Side-chain swaps in a minibinder against a Rhodococcus GIY-YIG protein

The target is a GIY-YIG domain-containing protein from Rhodococcus sp. MEB064, and the sequence used may be one domain of it. The site combines helices and loops, with charged side chains beside small nonpolar ones. All structures and changes in binding are computed, not measured.

Target: MLEALETVSYRRFADWRNTPVPRITAGVYTIWDKQRFIYVGMSGRGMVTNDVVATDEPTKAKGLWTRLNSHASGRRSGDQFCVYVCDRFVVPALTSEQQTQIGEGVLSLDALTRKYIHNNLAYRYVTLDNGAAAFELERAVQRGALTVGKPLLNPL

Starting binder, 68 residues: QPEVDFSEVYDDYFEHLDAAQAQHAAGDTAGILAQVAAVQELVDKVTNPKEKQEARDYKKVLENLARQ

A model of the two together, with the target as the first chain:
């Protein structure tokens, strides 16, 4: 599992439309700027092994796919990773003209955040059978279980 | 009707935004208004009321470009 989060070839967010990530699964993901480890997350809290067998409800994406899709969008509303990316990488690079355009409502910080993520960031992932396993693996990675150490943006 | 979250139309929205920005730089207001109309079709697909309002707010960026 740790090898899949650090060593295998990563996938660019620019290619998210063609992602092989399953629509319904618990899992852990890592986000990278080349070799720099930016962020770790998990999804599928509360999912158990049989969650994919619901028969009477329309099947929607759940877990890992939904979380990474939100990150790929650049939408800051409800997505703390997009907030971190905007605050730490997009805002410090704004020109005075861009700041004026944002204030006039003709330039979107979400659009700039999306462009940053697509142009610069990539992801790796593992699927897991349940949310409890995903939570434990994410915690270990946050504490420095990868060879590269701790992620840049996650708090301790 | 099928449930559509705003997140399902993000790629389409940002393609229209990029086109509208290029059209604004070229002075092509009619082109920007065509992008606004296309984005309105995306807004119409969103069924969740809170997300529909967010999609309308995203459309406002293109409307503001058309006025500049």
């Amino acid at each position: 599992m740790l090898e899949a989060l650090e060593t295998v070839s990563y996938r660019r967010f620019a290619d998210w439309r063609n992602t092989p990530v399953p629509r319904i699964t618990a899992g852990v993901y890592t986000i990278w700027d080349k070799q720099r480890f930016i962020y770790v997350g998990m999804s599928g809290r509360g999912m158990v092994t049989n969650d994919v067998v619901a028969t009477d409800e329309p099947t929607k994406a759940k877990g890992l796919w939904t979380r990474l899709n939100s990150h790929a969008s650049g939408r800051r509303s409800g997505d703390q990773f997009c907030v971190y990316v905007c605050d730490r990488f997009v805002v410090p690079a704004l020109t005075s003209e861009q700041q004026t355009q944002i204030g006039e409502g003709v330039l979107s910080l979400d659009a700039l955040t999306r462009k940053y993520i697509h142009n610069n960031l990539a992801y790796r992932y593992v699927t897991l059978d349940n949310g409890a396993a995903a939570f434990e693996l994410e915690r270990a990675v946050q504490r420095g279980a990868l060879t590269v150490g701790k992620p840049l943006l996650n708090p301790l | 009707q099928p449930e559509v979250d705003f997140s399902e139309v993000y790629d389409d929205y940002f393609e229209h935004l990029d086109a509208a920005q290029a059209q604004h730089a070229a002075g092509d207001t009619a082109g920007i208004l065509a992008q606004v109309a296309a984005v309105q079709e995306l807004v119409d697909k969103v069924t969740n009321p809170k997300e529909k309002q967010e999609a309308r707010d995203y459309k406002k960026v293109l409307e503001n470009l058309a006025r500049q």

The binder initially meets the site through its first and third helices. Y10, E51 and E54 gather around target R75, F14 lies against target A111 and R114, and Y58 hydrogen-bonds to target D110. V61, L65 and Q68 cover target V106. Each variant is compared with the working design, the best so far. Residues not labelled as the target's are the binder's.

With F14→W/Y58→K/V61→I in place, the target is predicted to be engaged worse than by the starting design. No reliable bound arrangement emerges. Tryptophan may crowd target A111 and R114, or lysine may replace the ring against target D110 poorly, but the swaps cannot be judged separately.

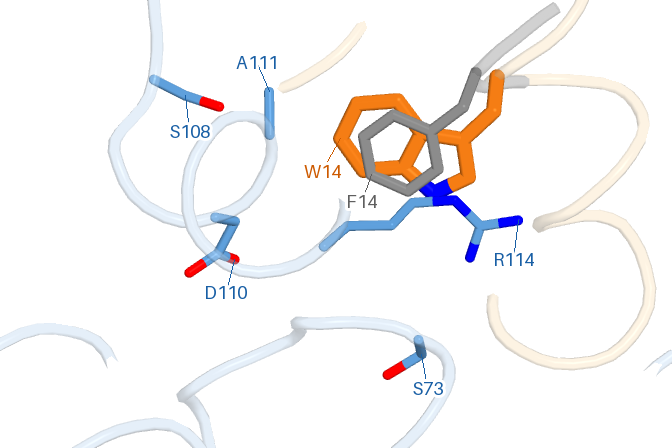
F14→W near target D110, A111 and R114, with the old side chain gray, the new one orange and target residues blue. Here and below, any dashes link polar atoms that lie close in one sampled model; the text counts only contacts that most of the models share.

For F14→D/D18→K/L65→M, we would expect much weaker binding, and the placement is uncertain. Aspartate puts a charge where a ring covered target A111, while K18 would face target K115, formerly the salt-bridge partner of D18. Either could outweigh any change against target V106 at position 65.

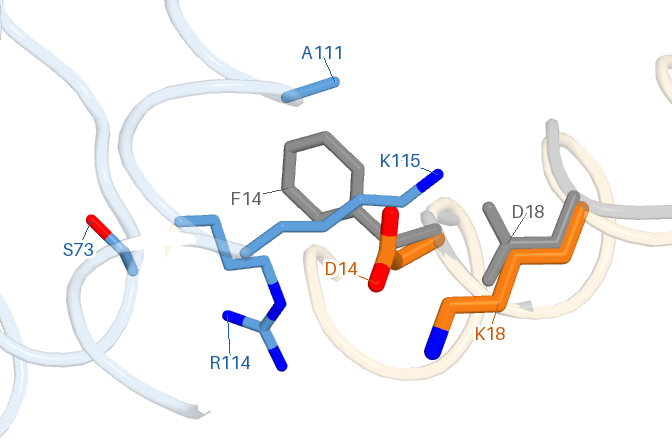
F14→D/D18→K, overlaid on the earlier pose, near target A111, R114 and K115.

Once F14→L/E15→L/Y58→L is made, the modelled interaction is severely undermined, with no dependable pose. Leucine can keep neither the salt bridge from E15 to target R17 nor the hydrogen bond from Y58 to target D110, which may explain the decline.

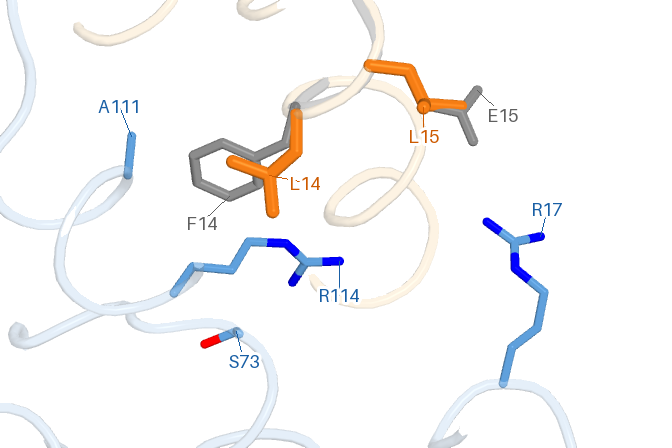
F14→L/E15→L, overlaid on the earlier pose, near target R17, A111 and R114.

Y10→F/F14→M/V61→I renders the binder far more potent in predicted binding. F10 gives up the hydrogen bond to target R75 but still rests on it and on target S73. M14 retains target A111 and R114 and also reaches target D110, perhaps because a flexible chain follows this surface better than a ring. I61 stays on target V106. The gain belongs to the set, and comes although D18 loses its salt bridge and E54 its packing on target R75. This becomes the working design.

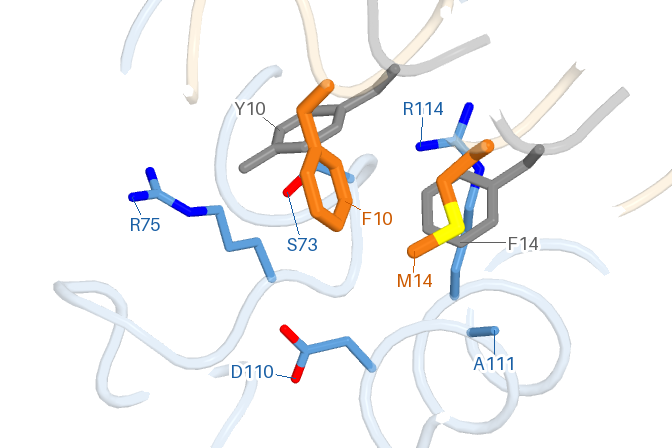
Y10→F/F14→M among target S73, R75, D110, A111 and R114.

Y58→G/I61→V is predicted to leave the binder far less sticky, without a well-defined pose. Glycine removes the side chain bonded to target D110 and tends to destabilize helices, while valine offers target V106 less surface.

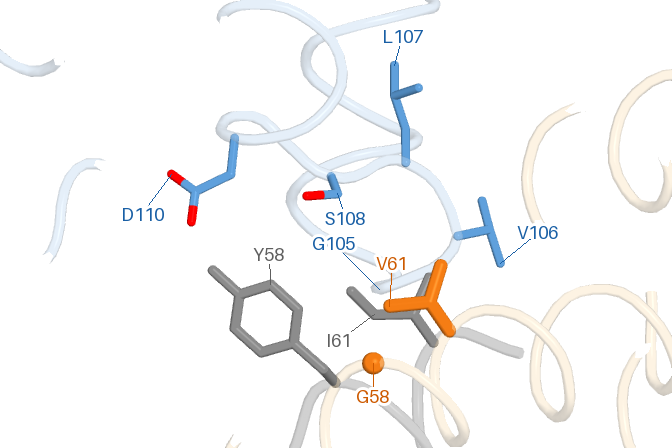
Y58→G/I61→V beside target V106, S108 and D110.

With E51→Q/L65→I, the model has the target engaged better, and both swaps are kept. Q51 loses the salt bridge to target R75 and only grazes it, while I65 still contacts target V106. F10 now reaches target D110, and E54 no longer sits close to that like charge, though Q68 loses its hydrogen bond to target E104. These shifts suggest a subtly better seating.

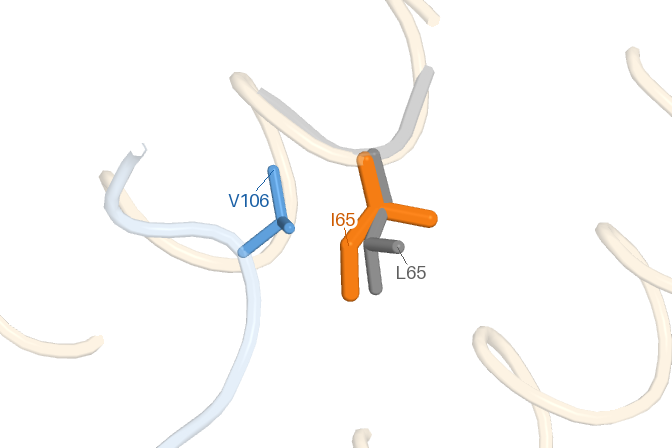
L65→I beside target V106.

For L17→N, we would expect stronger binding, and the swap joins the working design. Leucine only brushed target S108 and A111, and asparagine brushes just the latter. E54 also returns near target D110, so the contacts do not explain the gain.

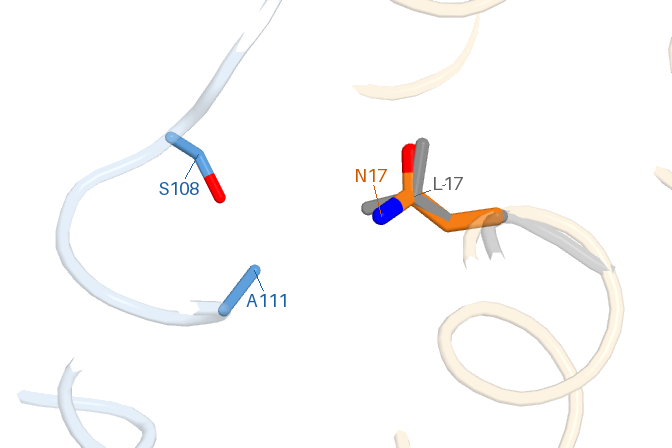
L17→N near target S108 and A111.

Once F10→L/D11→H/Q21→E is made, the computed interaction is greatly weakened and its geometry becomes unreliable. The ring spanning target S73, R75 and D110 is gone, as is the acid paired with target R114. Glutamate also cannot donate the hydrogen bond that Q21 probably offers to the backbone of target V106.

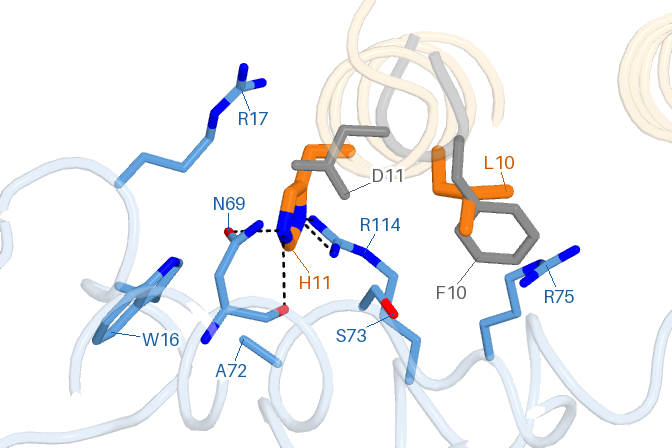
F10→L/D11→H near target R17, S73, R75 and R114.

A37→D renders the binder neither more nor less potent in the prediction. This second-helix position makes no steady target contact with either side chain, which fits the result. Alanine is retained.

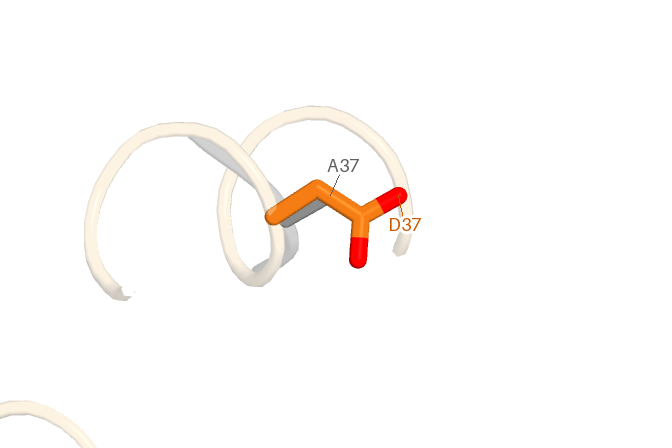
A37→D, with no target residue close enough to be drawn.

F6→T/S7→E/F10→E makes the modelled binder much less sticky, and no trustworthy pose is found. F6 and S7 only skimmed target R75, but F10 packed against it and target S73 and D110. Acids might seem suited to an arginine, yet E10 would sacrifice that packing and approach the negative target D110.

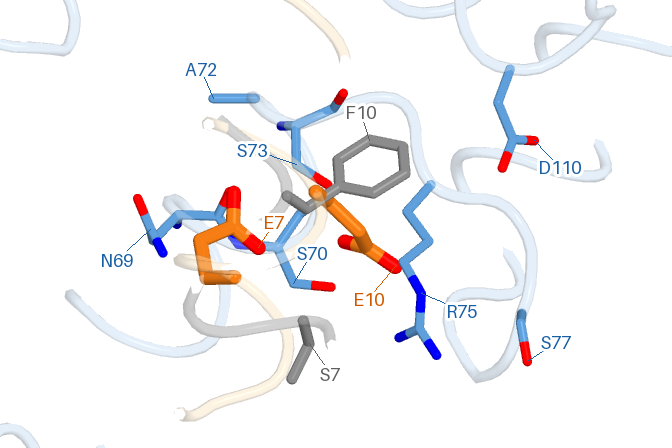
S7→E/F10→E, overlaid on the earlier pose, near target S73, R75 and D110.

With S7→D/I65→V, predicted engagement is far worse. D7 does form a salt bridge with target R75, and the smaller V65 still touches target V106, but M14 loses contact with target D110. The new ion pair may not repay the cost of shedding water, or valine may fit less snugly.

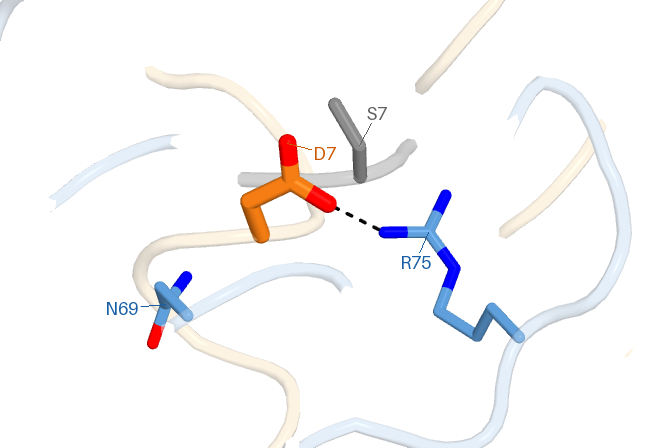
S7→D near target N69 and R75.

For I61→L, we would expect binding on par with the working design's. Leucine touches target G105 and S108 as well as V106, but the broader contact brings no apparent benefit. Isoleucine stays.

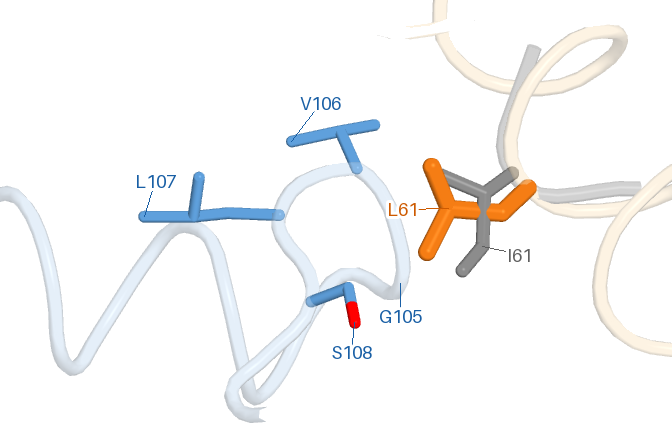
I61→L beside target G105, V106 and S108.

Once D5→Y/S7→A/Y58→H is made, the predicted interaction is strengthened, and all three are carried forward. Position 5 has no lasting target contact before or after. A7 packs on target R75, which serine scarcely reached, and H58 keeps the hydrogen bond to target D110 without tyrosine's packing. Q51 gains a hydrogen bond to target R75, and I61 reaches target S108. The compact side chains may let both helices settle closer, though no swap is tested alone.

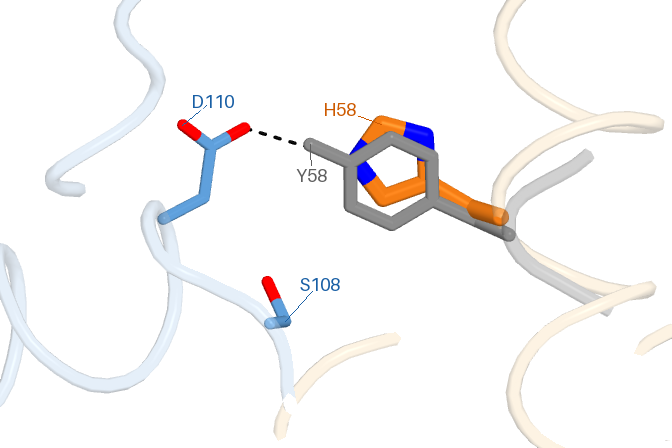
Y58→H near target S108 and D110.

E54→Y renders the binder far less potent in the model, with no secure placement. It removes a like charge near target D110, but also a salt bridge to target R75. That bridge may be worth more than the repulsion costs, or the ring may simply not fit.

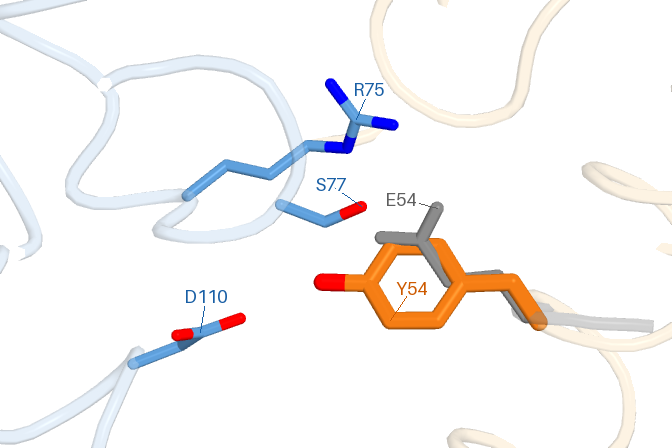
E54→Y, overlaid on the earlier pose, near target R75, S77 and D110.

F6→V is predicted to make the binder far less sticky, again leaving the pose unresolved. F6 hardly reaches target R75, so direct contact does not account for this. Its ring may instead support the binder's own fold.

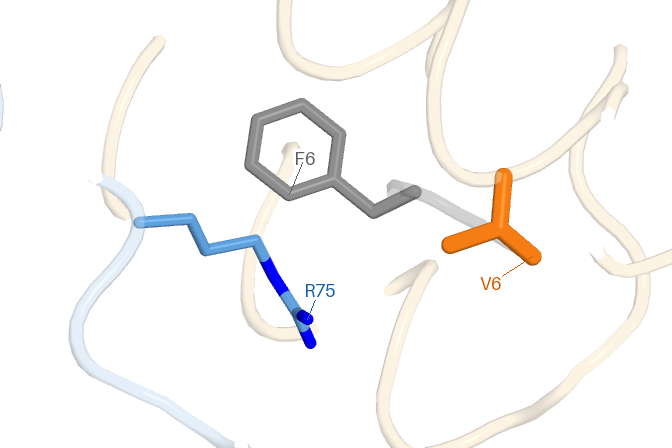
F6→V, overlaid on the earlier pose, near target R75.

With A7→D/N17→H, the target is expected to be engaged far worse. D7 packs on target R75 and adds a salt bridge, while H17 rests on target S108 and hydrogen-bonds to its backbone. However, H58 loses its hydrogen bond to target D110, suggesting that the new contacts pull the binder out of a better fit.

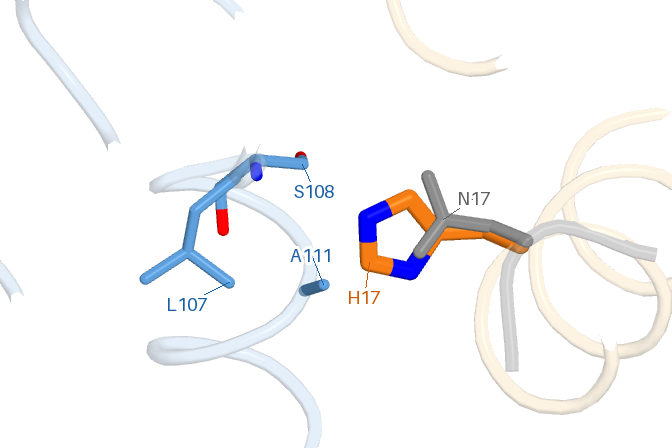
N17→H beside target L107, S108 and A111.

The best design overall is thus the one completed by D5→Y/S7→A/Y58→H, which also carries Y10→F/F14→M/L17→N/E51→Q/V61→I/L65→I. It is predicted to bind far better than the start, with a confidently modelled interface.

Final binder: QPEVYFAEVFDDYMEHNDAAQAQHAAGDTAGILAQVAAVQELVDKVTNPKQKQEARDHKKILENIARQ

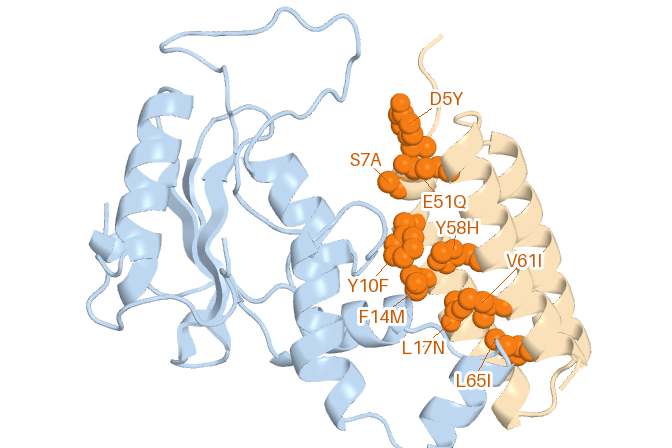
The whole final complex, with the target pale blue, the binder pale orange and side chains differing from the start as orange spheres.

The predictions favor nonpolar packing framed by selected polar contacts. On the first helix, this means a small A7 against target R75, an aromatic F10 across target S73, R75 and D110, and a flexible M14 over target D110, A111 and R114. D11 supplies an acid for target R114, and Q21 an amide for the backbone of target V106. Phenylalanine at 6 and asparagine at 17 are preferred despite little contact. On the third helix, Q51 and E54 hold target R75, and H58 hydrogen-bonds to target D110. Isoleucine or leucine at 61, isoleucine at 65 and Q68 cover target V106, while N64 bonds to the backbone of target G105.

The predictions argue against tyrosine at 54 and valine at 6. Less certainly, since these came with other swaps, they disfavor acids at 7, 10 or 14 and losing the hydrogen bond from 58. An added salt bridge or broader contact does not by itself signal better predicted binding.